# Mutating a nanobody against the phosphocarrier protein HPr

The target is the phosphocarrier protein HPr from Planctomycetaceae.

Target sequence: MMEPRHIEMGDLHSCSEEVIVNLEHGLHLVPCSKIAELARSHECEIHIRKLDQVVDAKAVFDLMTLRADQGTHLIIEAEGPFAEQAVQQMRDLFENDFYVDRSRPS

Starting nanobody, numbered sequentially along its chain: EVQLLESGGGEVQPGGSLRLSCAASGFTISDYATSWYRQAPGKQREWVSTINKDGKTLYAESVKGRFTISRDNAKNTLYLQMSSLRAEDTAVYYCATLARPNPRNPFNWKFYWGQGTLVTVKP

All structures and outcomes here come from computation, and none has been measured in an experiment.

## Step 1: W109F

Q: What happens when the binder's CDR3 tryptophan W109 becomes phenylalanine?

A: W109F is predicted to bind far worse than the starting design, which remains the incumbent, the best design so far. W109 rests against the target's I75, whereas the mutant cannot be placed reliably on the target. Phenylalanine is still aromatic, so the larger ring system of tryptophan, or its NH group, probably matters.

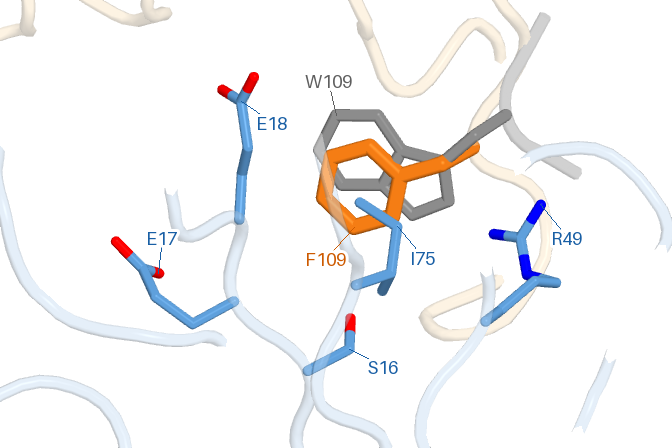
W109F with the old side chain in gray, the new one in orange, and target residues S16, E17, E18, R49 and I75 in blue. Here and below, any dashes link polar atoms that lie close in one sampled model; a bond that most other predictions lack is treated as absent in the text.

## Step 2: S35N

Q: How does asparagine fare in place of S35 in CDR1?

A: By the model, S35N is less likely to bind, and it is dropped. The serine forms a hydrogen bond with the target's H73. Asparagine can also make hydrogen bonds, but its longer side chain may not fit the same geometry. The mutant's modelled complex is too uncertain to confirm this.

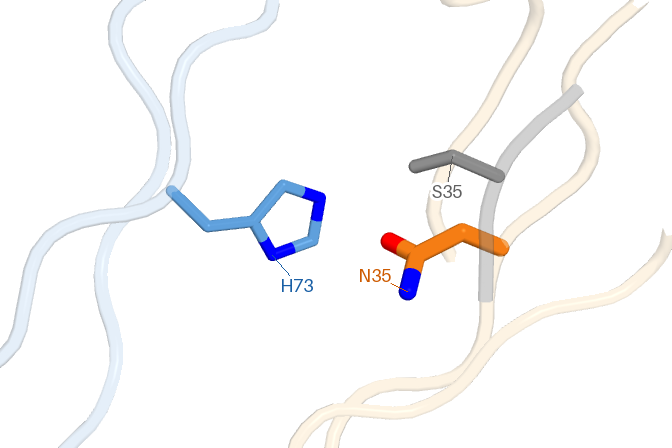
S35N beside the target's H73.

## Step 3: K56S

Q: What follows from shortening the CDR2 lysine K56 to serine?

A: Predicted binding is far worse with K56S, so lysine stays. K56 only grazes the target's E95, and the mutant has no dependable placement. Losing a positive charge near that glutamate may contribute, but so faint a contact does not explain so large an effect.

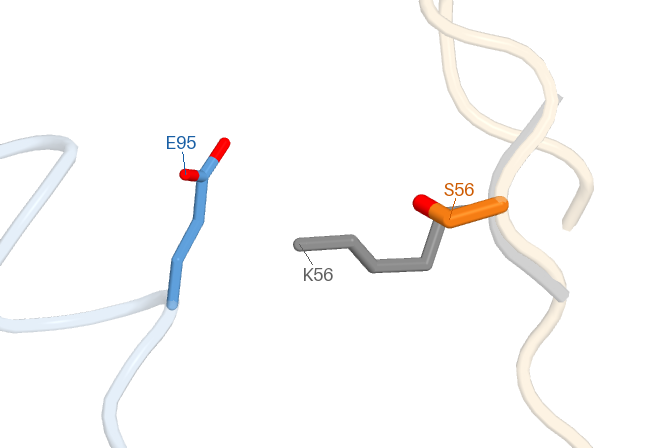
K56S near the target's E95.

## Step 4: F107L

Q: What does leucine do in place of F107 in CDR3?

A: F107L is predicted to bind worse, leaving the incumbent unchanged. The phenylalanine lightly brushes the target's R49, E77 and E79, and with leucine the model is unsure how the proteins meet. The flat ring may help seat the loop, though these light contacts are thin evidence.

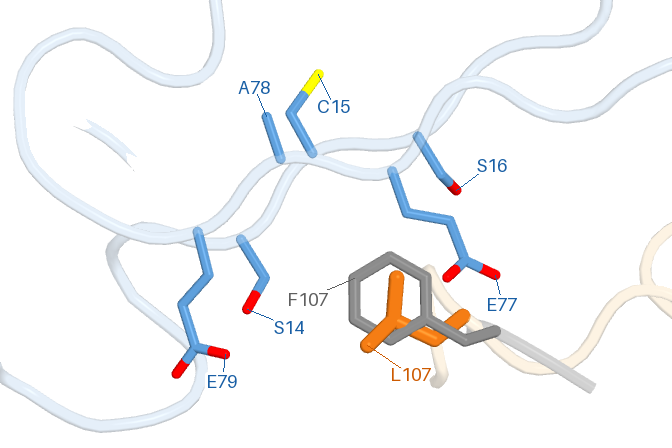
F107L among target residues S14 to S16 and E77 to E79.

## Step 5: W109L

Q: How does an aliphatic side chain, leucine, compare with the binder's W109?

A: The model makes W109L far less likely to bind, and tryptophan is retained. The original ring lies against the target's I75, while the mutant yields no trustworthy complex. Together with W109F, this suggests that a smaller hydrophobic group cannot stand in for the broad indole.

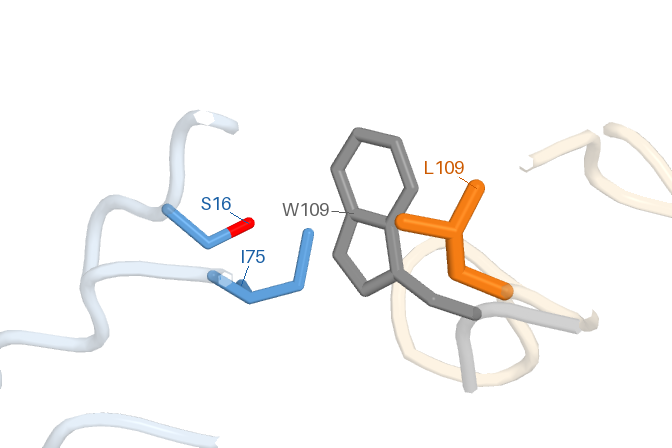
W109L, laid onto the earlier design's pose, with target residues S16 and I75.

## Step 6: A33L

Q: What happens when A33 in CDR1 grows to leucine?

A: A33L is predicted to bind far better and becomes the incumbent. Alanine makes a backbone hydrogen bond to the target's E18 and touches I20. Leucine keeps that bond and spreads across E18, V19 and I20, probably filling spare room along this strand.

Elsewhere, the binder's Y32 gains contact with target E18, and its P106 gains a backbone hydrogen bond to target S16. The binder gives up D54's salt bridge to target R91, L58's contact with target I20 and R100's hydrogen bond to target S16. The closer fit along the strand appears to outweigh these losses.

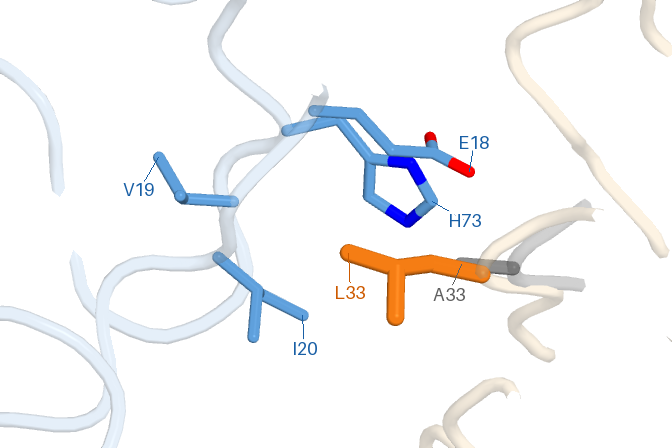
A33L with target residues E18, V19, I20 and H73.

## Step 7: F107Y

Q: What is the effect of adding a hydroxyl to the binder's F107, making tyrosine?

A: F107Y is less likely to bind, by the model, and is set aside. In the incumbent, F107 now sits against the target's S14, S16, E77 and E79. Tyrosine keeps only S14 and E77, perhaps because the hydroxyl displaces the ring. The salt bridge from binder D54 to target R91 returns but does not make up the difference.

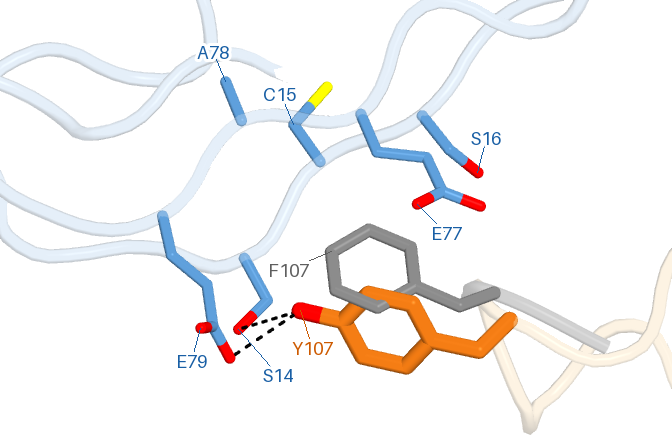
F107Y with target residues S14 to S16 and E77 to E79.

## Step 8: T50L

Q: How does the design respond to leucine in place of T50 in CDR2?

A: The prediction for T50L is far worse binding, so threonine stays. T50 lies against the target's I20, and the mutant finds no convincing position on the target. Leucine suits an isoleucine partner chemically, but it may be too bulky here, where the binder's L33 also meets I20.

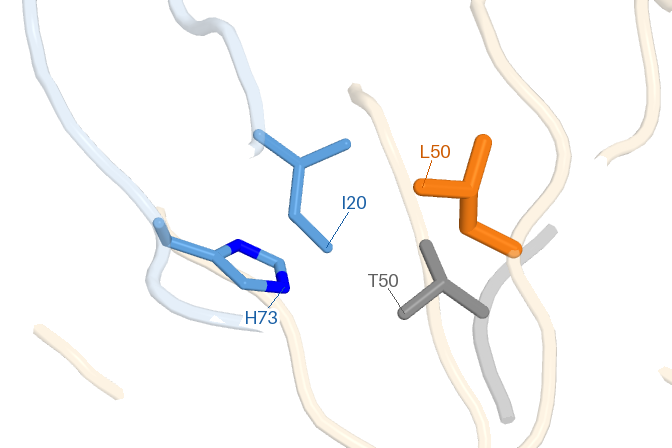
T50L next to the target's I20 and H73.

## Step 9: S35F

Q: What does phenylalanine do at the binder's S35?

A: S35F is far less likely to bind in the model and is discarded. Phenylalanine lacks the hydroxyl that bonds to the target's H73, and the mutant's placement is uncertain. Since asparagine also fares worse, this position seems to need a side chain that is small as well as polar.

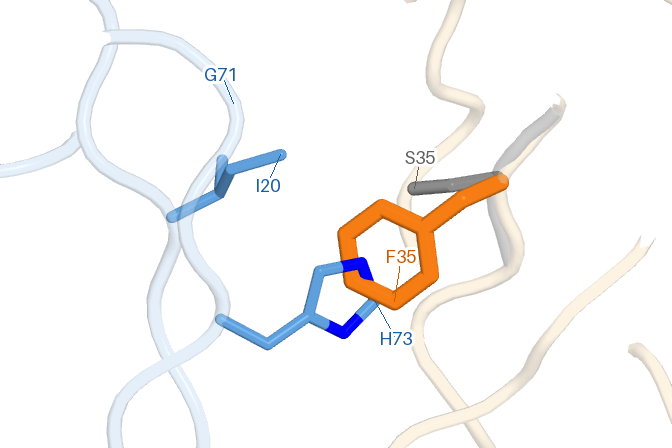
S35F, laid onto the earlier design's pose, with target residues I20, G71 and H73.

## Step 10: P106T

Q: What follows when the CDR3 proline P106 becomes threonine?

A: P106T is more likely to bind, by the model, and joins A33L in the incumbent. The backbone hydrogen bond to the target's S16 survives, and threonine adds contact with S14 and C15. Removing the proline ring may let the loop settle more closely along the strand.

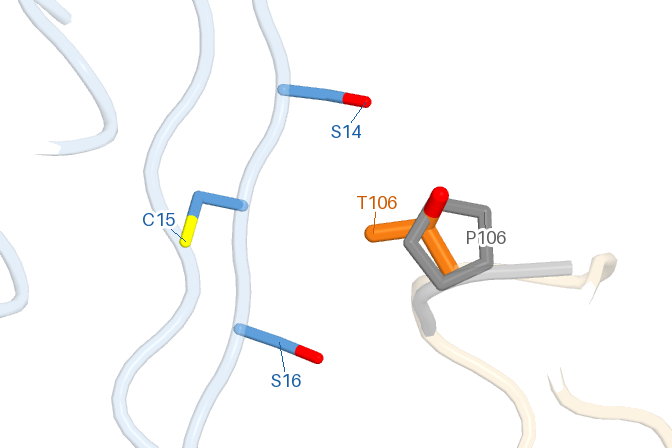
P106T alongside the target's S14, C15 and S16.

## Step 11: L33A

Q: With T106 in place, what happens if the binder's L33 returns to alanine?

A: L33A is predicted to bind worse, so leucine is kept. Alanine preserves the backbone bond to target E18 and the contact with I20, but no longer covers E18 and V19. Binder Y32 also loses target E18, while binder L58 regains target I20. This reversal supports the idea that leucine both covers the strand and helps position its neighbor.

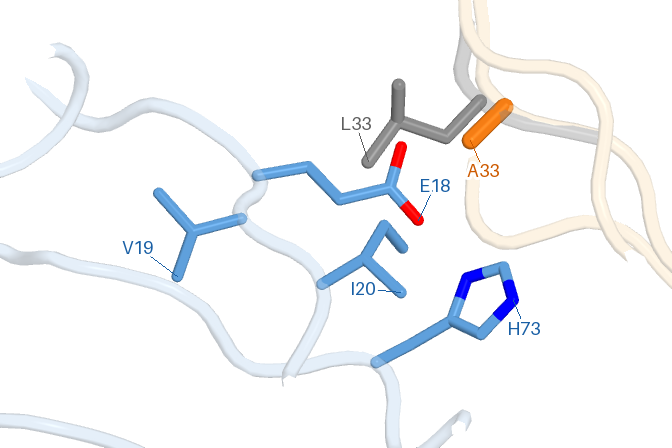
L33A with the target's E18, V19, I20 and H73.

## Step 12: D54E

Q: What comes of lengthening the CDR2 aspartate D54 to glutamate?

A: Predicted binding is about the same with D54E, and the incumbent keeps aspartate. D54 sits near the target's E95, another negative charge. Glutamate reaches the target's R91 to form a salt bridge, yet remains close to E95. Continued repulsion, or the cost of ordering a longer side chain, may offset the new attraction.

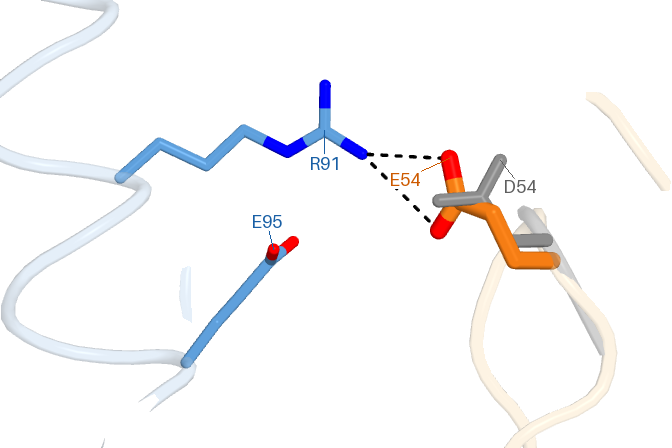
D54E near the target's R91 and E95.

## Step 13: F107L

Q: How does F107L fare now that the binder carries L33 and T106?

A: Once again F107L is predicted to bind worse, and phenylalanine stays. The ring spans the target's S14, S16, E77 and E79, whereas leucine only skims S16. The binder's T106 also loses its contact with target S14 and C15. The ring therefore seems to bridge the two strands and steady the adjoining loop.

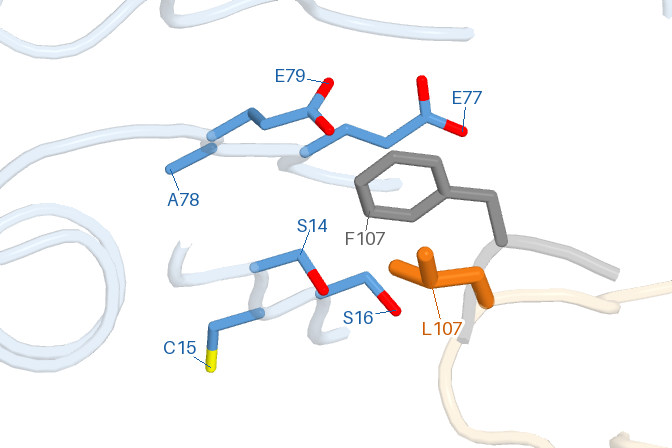
F107L with the target's S14 to S16 and E77 to E79.

## Step 14: Y32I

Q: What happens when isoleucine replaces Y32 in CDR1?

A: The model rates Y32I far less likely to bind, and the incumbent stands. Tyrosine leans on the target's E18, while no reliable arrangement emerges for the mutant. A branched side chain may cover the glutamate less well than a flat ring, or may alter the shape of CDR1.

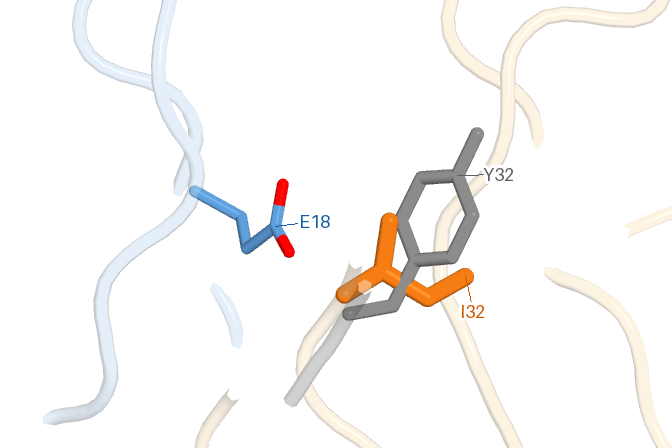
Y32I beside the target's E18.

## Step 15: L58N

Q: How does polar asparagine compare with L58 in CDR2?

A: L58N is expected to bind worse and is not carried forward. Both side chains touch the target's N22, so the contacts do not explain the difference. One possibility is that asparagine sheds water at the interface without gaining a hydrogen bond in return.

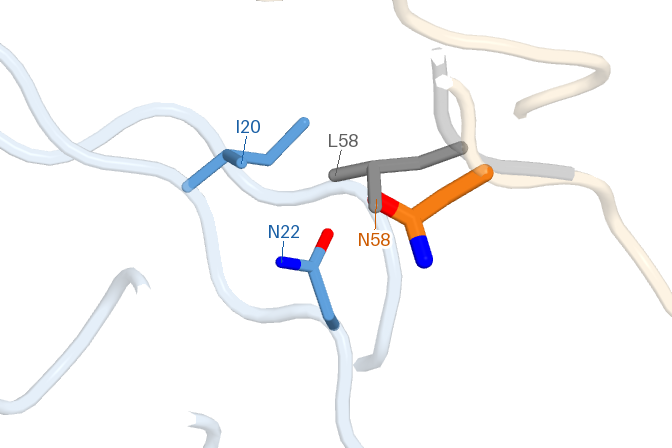
L58N with target residues I20 and N22.

## Step 16: F111L

Q: What is the effect of exchanging F111 in CDR3 for leucine?

A: Binding becomes less likely with F111L, by the model, so phenylalanine remains. Its ring nestles against the target's L51 and H73, while leucine makes only glancing contact with L51. The smaller side chain apparently cannot cover both.

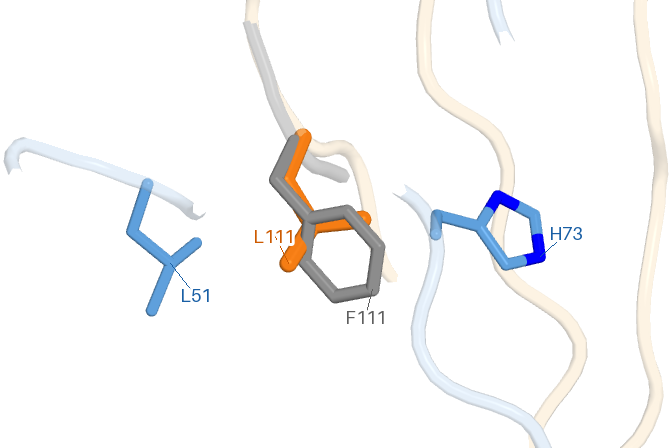
F111L next to the target's L51 and H73.

## Step 17: T106I

Q: What does isoleucine do in place of the binder's T106?

A: T106I is predicted to bind worse, and threonine is retained. Isoleucine keeps the backbone bond to target S16 and the contact with S14 but loses C15. Binder F107 gains a backbone hydrogen bond to target R49, which does not compensate. Both side chains branch near the backbone, so threonine's smaller size or its hydroxyl probably makes the difference.

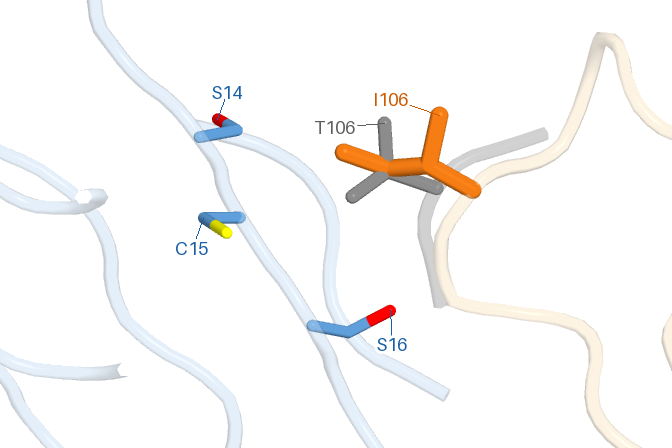
T106I alongside target residues S14, C15 and S16.

## Step 18: L98Y

Q: What happens when L98 in CDR3 becomes tyrosine?

A: L98Y is predicted to bind better and enters the incumbent. Leucine touches the target's E18, H73 and I75. Tyrosine gives up E18, keeps H73 and I75, and adds a hydrogen bond to the backbone of target L51. The gain plausibly comes from a ring that preserves most of the packing while bringing a hydroxyl within reach of a partner.

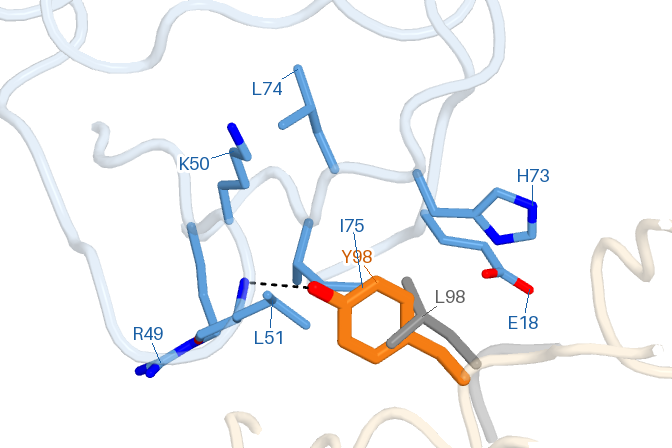
L98Y among target residues including E18, L51, H73 and I75.

## The resulting design

The best design carries A33L, L98Y and P106T. It is predicted to bind far better than the starting nanobody, and its interface is modelled with confidence.

Final sequence: EVQLLESGGGEVQPGGSLRLSCAASGFTISDYLTSWYRQAPGKQREWVSTINKDGKTLYAESVKGRFTISRDNAKNTLYLQMSSLRAEDTAVYYCATYARPNPRNTFNWKFYWGQGTLVTVKP

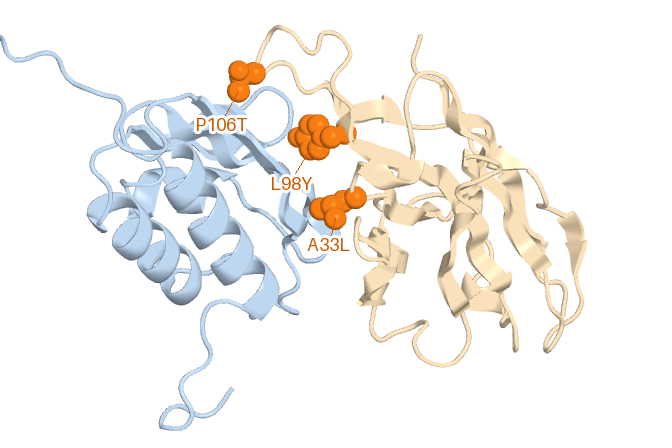
The whole final complex, with the target in pale blue, the binder in pale orange and the side chains that differ from the start as orange spheres.

## What this target wants from a binder

The predictions favor close coverage of the target's strands from S14 to I20 and from H73 to E79. In the binder's CDR1, that means tyrosine at 32 against target E18, leucine at 33 along target E18 to I20, and a small serine at 35 bonding to target H73.

In CDR3 they favor threonine at 106, lying along target S14 to S16, and aromatic side chains around it. Y98 bonds to the backbone of target L51, F107 spans the two strands, W109 covers target S16 to E18 and I75 with a hydrogen bond to S16, and F111 meets target L51 and H73.

In CDR2 they favor keeping compact T50, charged K56 and hydrophobic L58. The framework's Y37 and W47 meet the target around Q70 and G71, and binder K53 pairs with target E17, but no step tests these three positions.

The model disfavors smaller replacements for the aromatics at 32, 107, 109 and 111, added bulk at 35 and 50, isoleucine at 106 and a hydroxyl on the ring at 107. A salt bridge from E54 to target R91 brings no predicted gain. Extra size appears to pay where the side chain keeps its main contacts and finds more of the target to meet, as at 33 and 98.